The target was thioredoxin from Bacteroidales.

Target sequence: MKKMVCLLSVCLALAACGMQGRSEKEIQTSDKVVVENSEVTAKDHVEVLYFHGKQRCATCIAIENNTLAVMKENLSEQAKKGEVVFKVIDISKKENEKIAEKYEVTWSSLFVVRYKNGQETAENMTQFAFGNARKSPEVFKEGLVKTVNDMLK

Starting minibinder sequence: GEEDFSIEELEDVLENGSFFQAIDTLMDLPGVGLLEVKKTKDNSYYASLSYRHNGREYVESATIPAKRKEDADYVVNEASKKLLEKVIEVRKAQ

The two are predicted to dock like this:
């Protein structure tokens, strides 16, 4: 689709989180002709992002452990190919402040993010994870696998 | 079928529980539904929990003021204790 390349994705949605009514506004002049950096180097993929705090609740630990199990047991081939990556992110550390702000993370949160054709689509799975990861781990694992695989299509 | 907590067990968690024991207990309640934690624009935190008890639906919420510690864990722990107090109040009223 964007046959052009510019590194700039239009970060309007995230800038709109700045909420001065202008964030979406870089809009008026943004060149979104799908500029992209001909990112022949940019590869479509999915990231599973688990954000957590310094202290760990029992469900918080279950989410991390069961997501790791999914990566090793259900998505191992996709992970070997670089199609899906699991990242665990401690929000109490300063170096993680910007990525936590990007997803508006306030506490333990789980996201599945697809990067495809220079576009990002994020699904917030936090409530699903808290409801299932400890009490119904197979439901959690099945839902996570389905979400990742749907994004990889 | 999971076993539910007695009021005395919930009170013990509130009075004597370890860090995060309140939220662990809330998440173990039968019928627990949606847990939501957000930061409000005044730097307060809002937490809410939906759950069912004895065939009725309840939604409890708590807000922790911006003047408290900015560490999300501490705020969630405080909000969880306030939510647990509300759960106990609902059960005592029945």
């Amino acid at each position: 689709m964007k046959k052009m390349v510019c590194l700039l994705s239009v970060c309007l949605a995230l800038a709109a989180c700045g909420m001065q009514g202008r964030s979406e506004k870089e809009i008026q002049t943004s060149d979104k002709v799908v500029v992209e950096n001909s990112e022949v180097t940019a590869k479509d993929h999915v990231e599973v992002l688990y954000f957590h705090g310094k202290q760990r609740c029992a469900t918080c630990i279950a989410i991390e452990n069961n997501t790791l199990a999914v990566m090793k047991e259900n998505l191992s081939e996709q992970a070997k190919k670089g199609e899906v990556v699991f990242k665990v992110i401690d929000i109490s550390k300063k170096e993680n402040e910007k990525i936590a702000e990007k997803y508006e993370v306030t506490w333990s949160s789980l996201f599945v993010v697809r990067y495809k054709n220079g576009q990002e689509t994020a699904e917030n799975m936090t409530q699903f994870a808290f409801g299932n990861a400890r009490k119904s781990p197979e439901v959690f694992k099945e839902g996570l696998v389905k979400t990742v695989n749907d994004m990889l299509k | 079928g999971e076993e539910d907590f007695s009021i005395e067990e919930l009170e013990d968690v509130l009075e004597n529980g370890s860090f995060f024991q309140a939220i662990d207990t809330l998440m173990d309640l039968p019928g627990v539904g949606l847990l939501e934690v957000k930061k409000t624009k005044d730097n307060s935190y809002y937490a809410s929990l939906s759950y069912r008890h004895n065939g009725r639906e309840y939604v409890e919420s708590a807000t922790i003021p911006a003047k408290r510690k900015e560490d999300a864990d501490y705020v969630v722990n405080e909000a969880s204790k306030k939510l647990l107090e509300k759960v106990i109040e609902v059960r005592k009223a029945q």

All structures and binding outcomes described here were predicted computationally, and none was measured.

## Variant 1

Mutating the binder's aspartate 24 to phenylalanine and leucine 35 to methionine made predicted binding far weaker than in the starting design. Asp24 had hydrogen-bonded to the backbone of target Ala58, which phenylalanine's side chain cannot do, while Leu35 had rested against target Phe130. The variant could not be placed reliably on the target, leaving its new contacts unknown.

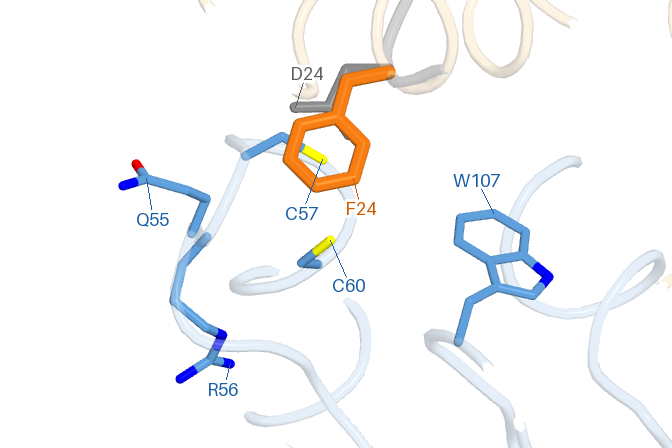
Aspartate 24 to phenylalanine near target Arg56, Cys57 and Trp107 (blue), with the old side chain (gray) overlaid on the pose of the new (orange). Dashes in these pictures mark polar contacts in a single prediction; the discussion ignores those that don't recur across predictions.

## Variant 2

Changing aspartate 24 to arginine and aspartate 73 to glutamine was predicted to destabilize the complex greatly. Binder Asp73 had hydrogen-bonded to target Trp107 and the backbone of Lys54 and Gln55. No dependable arrangement emerged, but a positive charge at position 24, near target Arg134, may have been unfavorable.

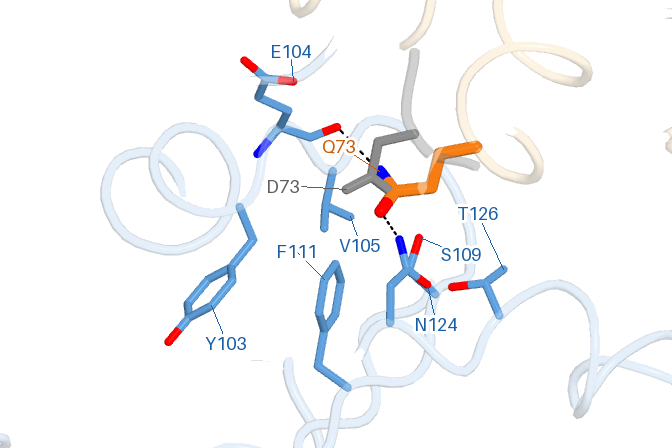
Aspartate 73 to glutamine, with the old binder overlaid on the new pose near target Tyr103, Glu104 and Val105.

## Variant 3

Predicted binding was far weaker after mutation of isoleucine 23 to tyrosine and aspartate 28 to asparagine. Ile23 had lain against target Trp107, and Asp28 had formed a salt bridge with target Arg134. Added bulk or lost charge could have contributed, although the modelled complex was too uncertain to tell.

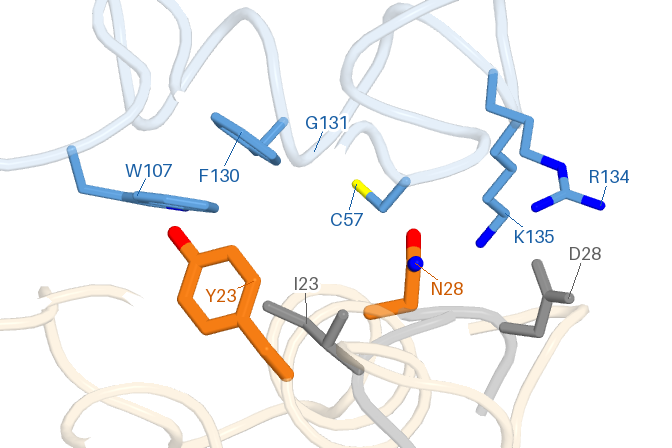
Isoleucine 23 to tyrosine and aspartate 28 to asparagine, with target Trp107, Phe130 and Arg134.

## Variant 4

Together, aspartate 24 to valine and lysine 39 to tryptophan were predicted to diminish binding sharply, leaving no well-defined complex. Lys39 had only grazed target Thr106. Valine lacks the hydrogen-bonding carboxylate of binder Asp24, a plausible cost that could not be separated from that of the large tryptophan.

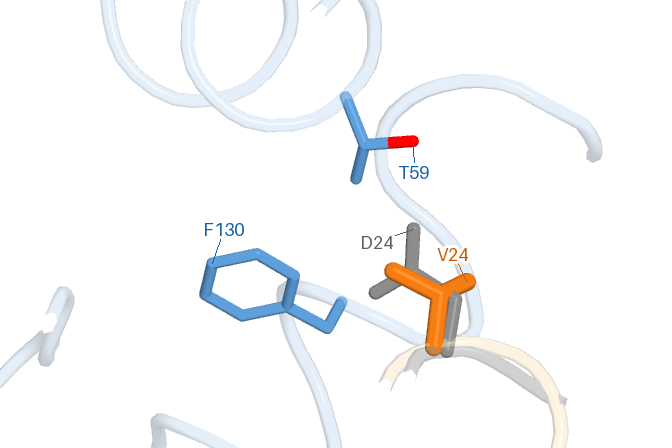
Aspartate 24 to valine, with the old binder overlaid on the new pose near target Thr59 and Phe130.

## Variant 5

Mutation of aspartate 24 to tryptophan and glutamate 36 to histidine gave far weaker predicted binding, with the binder's placement unresolved. Glu36 had made only marginal contact with target Gln127, so the likelier cause was a bulky ring replacing the small polar group beside target Ala58.

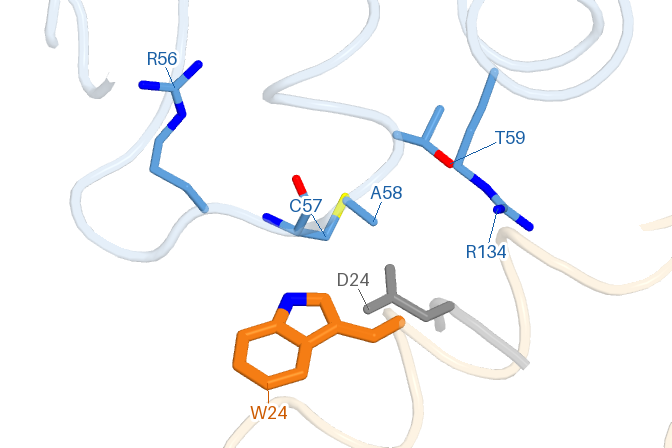
Aspartate 24 to tryptophan, with target Cys57, Ala58, Thr59 and Arg134.

## Variant 6

Combining aspartate 28 to serine with alanine 72 to proline was predicted to destabilize the complex severely. Serine could not keep the salt bridge to target Arg134, and proline may have distorted the helix where Ala72 had met target Trp107. No reliable structure was available to check either explanation.

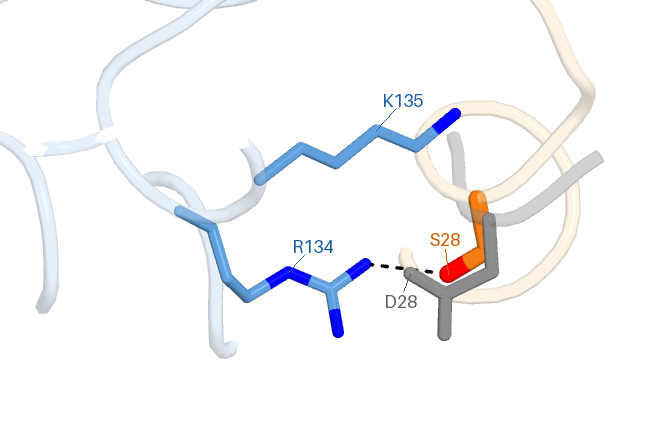
Aspartate 28 to serine, with target Arg134 and Lys135.

## Variant 7

Phenylalanine 20 to glutamine, paired with valine 76 to tyrosine, was predicted to diminish binding greatly. Phe20 had spanned target Gln55, Arg56, Cys57 and Trp107, and Val76 had also touched that tryptophan. The new geometry was uncertain, but losing one ring and crowding in another may have disrupted this packing.

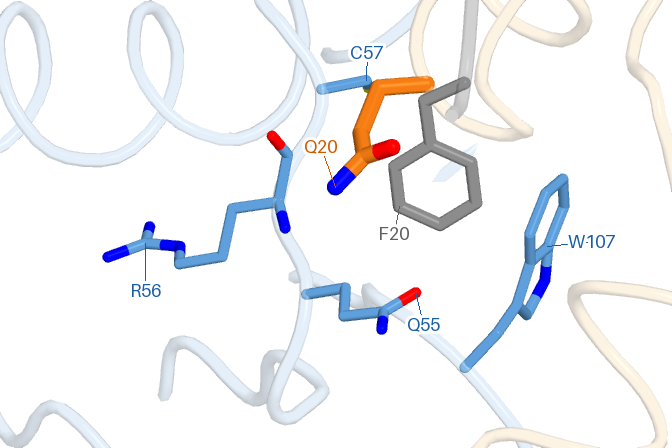
Phenylalanine 20 to glutamine, with target Gln55, Arg56, Cys57 and Trp107.

## Variant 8

The single mutation leucine 34 to serine left predicted binding about the same. The contact with target Gln127 disappeared, as did a backbone hydrogen bond from binder Val37 to target Thr106, suggesting that neither was essential. The starting design remained the running best.

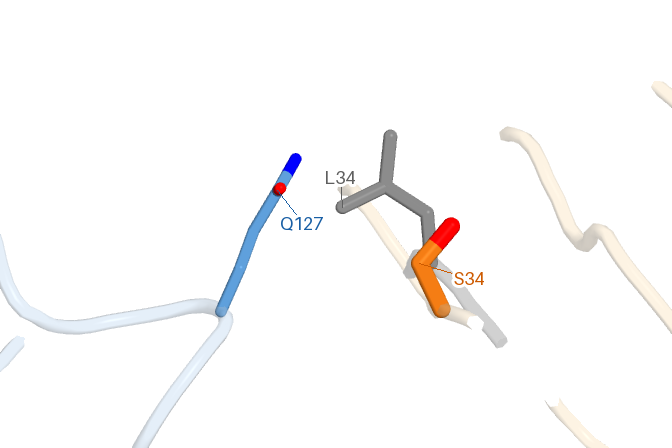
Leucine 34 to serine, with target Gln127.

## Variant 9

Changing serine 44 to glutamate and aspartate 73 to phenylalanine made little difference to predicted binding, and neither was kept. Position 44 had no stable target contact in either form. Phe73 lay against target Gly53 and Trp107 without the aspartate's hydrogen bonds. New contacts from binder Asp24 and Met27 to target Thr59 may have offset this loss and reduced packing elsewhere.

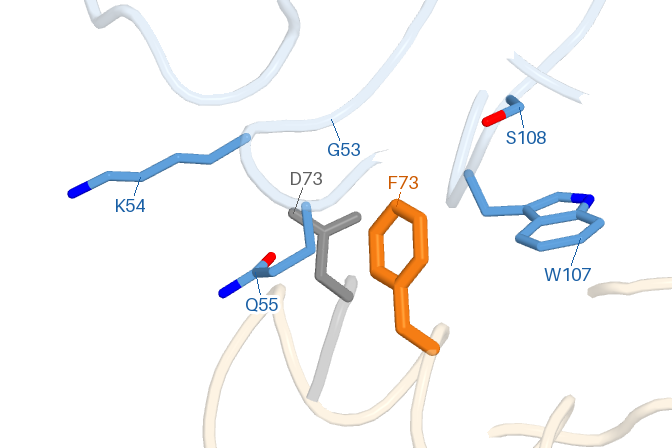
Aspartate 73 to phenylalanine, with target Gly53, Gln55 and Trp107.

## Variant 10

On its own, aspartate 73 to leucine was predicted to boost binding, and this variant became the running best. Leu73 retained only packing against target Gln55, and binder Phe20 and Ile23 lost contact with target Trp107. However, binder Asp24 gained hydrogen bonds to the backbone and side chain of target Thr59 and a salt bridge with Arg134. The benefit may therefore have come indirectly, through better seating of Asp24.

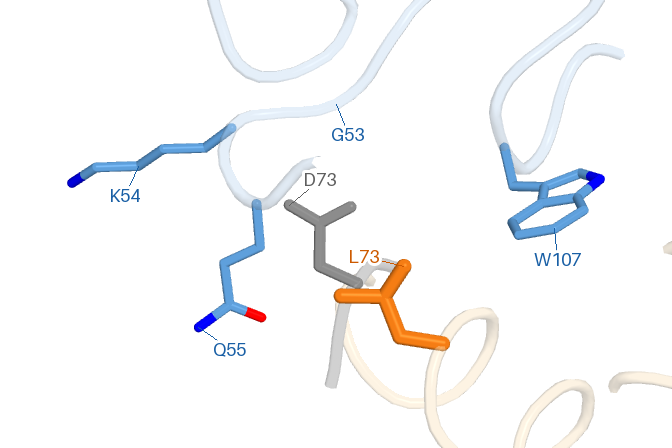
Aspartate 73 to leucine, with target Gly53, Lys54, Gln55 and Trp107.

## Variant 11

Adding aspartate 28 to leucine and serine 44 to glutamate was predicted to stabilize the complex, and both were carried forward. Leu28 replaced the salt bridge with packing against target Arg134, whose long side chain offers nonpolar surface as well as charge. Binder Gly1 and Glu2 gained backbone hydrogen bonds to target Arg134 and Lys135, and binder Ile23 regained target Trp107. Glu44 made no lasting contact, so leucine was the likelier contributor, although it was not tested alone.

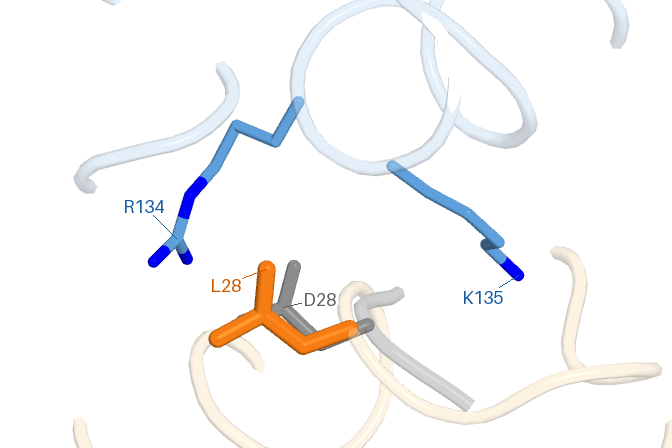
Aspartate 28 to leucine, with target Arg134 and Lys135.

## Variant 12

With aspartate 24 to tyrosine and lysine 39 to histidine, predicted binding was far weaker than for the running best, and no credible placement emerged. Tyrosine could not reproduce the salt bridge to target Arg134 and probably fitted poorly beside Ala58. Binder Lys39 had bonded to target Thr106 through its backbone, which histidine could in principle still do.

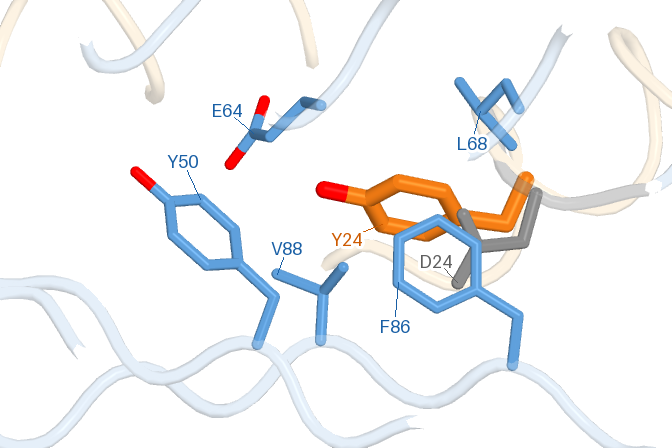
Aspartate 24 to tyrosine, with the old binder overlaid on the new pose near target Tyr50, Glu64 and Phe86.

## Variant 13

Mutating isoleucine 64 to arginine and leucine 73 to aspartate made predicted binding stronger, giving a new running best. The restored Asp73 exchanged packing against target Gln55 for a hydrogen bond to Trp107, which binder Phe20 also touched again. Position 64 had no persistent target contact before or after. Because leucine had earlier outperformed aspartate, either Arg64 helped indirectly or the preference at position 73 depended on its surroundings.

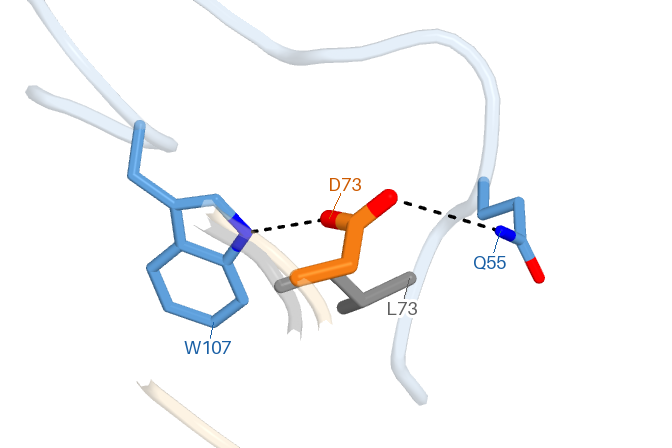
Leucine 73 to aspartate, with target Gln55 and Trp107.

## Variant 14

Isoleucine 23 to tyrosine together with lysine 69 to leucine was predicted to diminish binding. Tyr23 reached target Cys57 and Phe130 as well as Trp107. Leu69 lay against target Ile91 and Ser92, but lacked the lysine's hydrogen bond to the Ile91 backbone and salt bridge with Glu97. These polar losses may have outweighed the added packing.

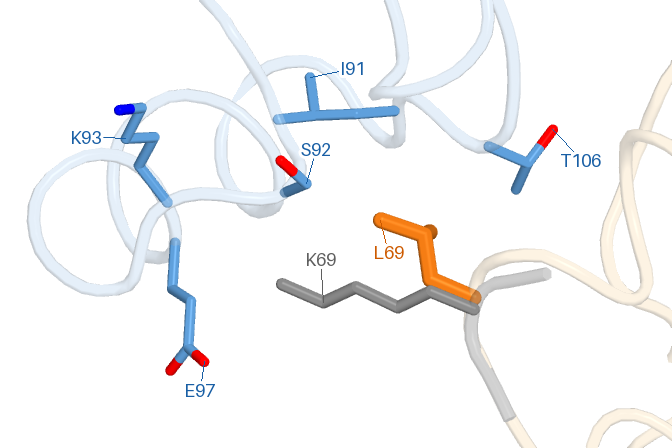
Lysine 69 to leucine, with target Ile91, Ser92 and Glu97.

## Variant 15

Predicted binding was weaker with tyrosine 45 to aspartate and aspartate 73 to leucine. Tyr45 had packed against target Thr106, which the shorter aspartate scarcely reached. Leu73 touched target Gln55 and Trp107 without the former hydrogen bond, while binder Ile23 and Leu34 lost that tryptophan. Since Leu73 had once been favorable, removal of the tyrosine ring was a plausible, unproven cause.

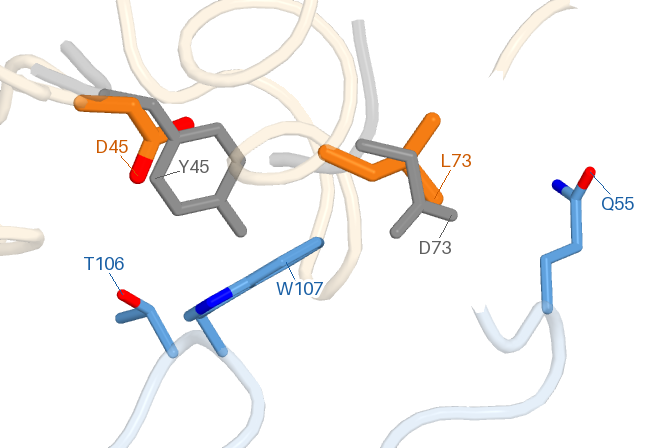
Aspartate 73 to leucine and tyrosine 45 to aspartate, with target Gln55, Thr106 and Trp107.

## Variant 16

Changing methionine 27 to histidine and lysine 38 to glutamine was predicted to destabilize the complex. His27 kept the contacts with target Thr59 and Phe130 and added a hydrogen bond to Thr59, while position 38 still only brushed target Thr106. The contacts did not explain the decline, although flexible, nonpolar methionine may suit this surface better.

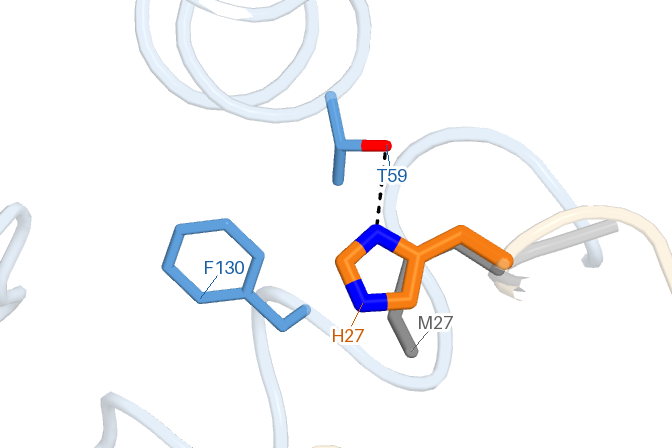
Methionine 27 to histidine, with target Thr59 and Phe130.

## Variant 17

Tyrosine 74 to leucine and lysine 82 to arginine left predicted binding essentially unchanged and were not retained. Neither helical position engaged the target consistently before or after, and a contact gained between binder Phe19 and target Gln55 brought no evident benefit.

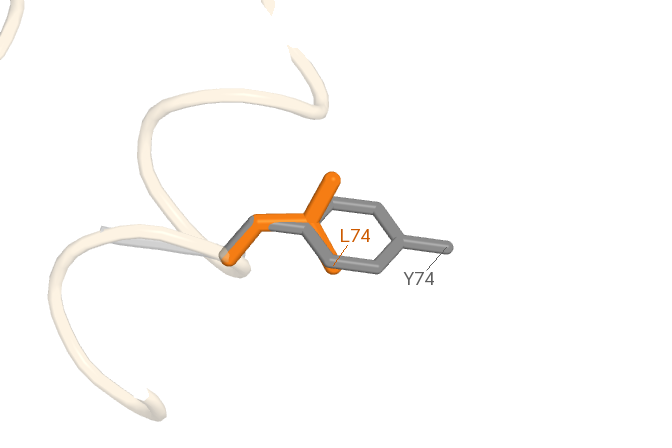
Tyrosine 74 to leucine, with no target residue near enough to be drawn.

## Variant 18

Mutation of leucine 28 to glycine and alanine 72 to glycine weakened predicted binding. Gly28 gave up the leucine's packing and only skimmed target Arg134 and Lys135, while position 72 remained marginal beside target Trp107. Glycine may also have loosened both binder helices.

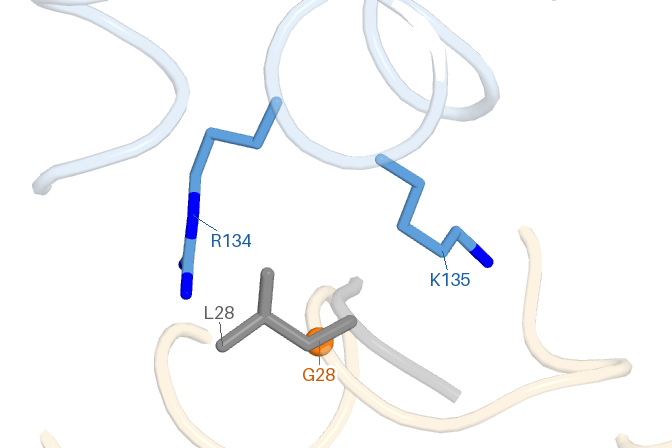
Leucine 28 to glycine, with target Arg134 and Lys135.

## Final design and target preferences

Variant 13 was the best overall, with far stronger predicted binding than the starting design. It carried aspartate 28 to leucine, serine 44 to glutamate and isoleucine 64 to arginine, with position 73 returned to aspartate.

Final sequence: GEEDFSIEELEDVLENGSFFQAIDTLMLLPGVGLLEVKKTKDNEYYASLSYRHNGREYVESATRPAKRKEDADYVVNEASKKLLEKVIEVRKAQ

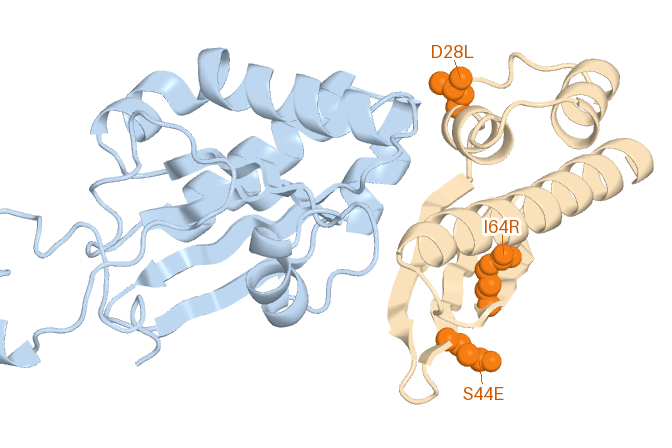
The final complex, with the target pale blue, the binder pale orange and side chains differing from the start as orange spheres.

The predictions favored a small acidic side chain at binder position 24, bonded to target Ala58, Thr59 and Arg134. Every replacement fared far worse, although each came with a second mutation. Around it, they favored nonpolar packing: binder Phe20, Ile23 and Val76 against target Trp107, binder Met27 against target Thr59 and Phe130, and binder Leu28 along target Arg134. Paired mutations also suggested keeping an aromatic residue at binder position 45 beside target Thr106, and a positive charge at 69 beside target Glu97. Binder position 73 accepted aspartate, leucine or phenylalanine depending on context. The changes to avoid were bulky, nonpolar or positive replacements at position 24 and, more tentatively, tyrosine at 23 or 76 and glycine or proline in the contacting helices.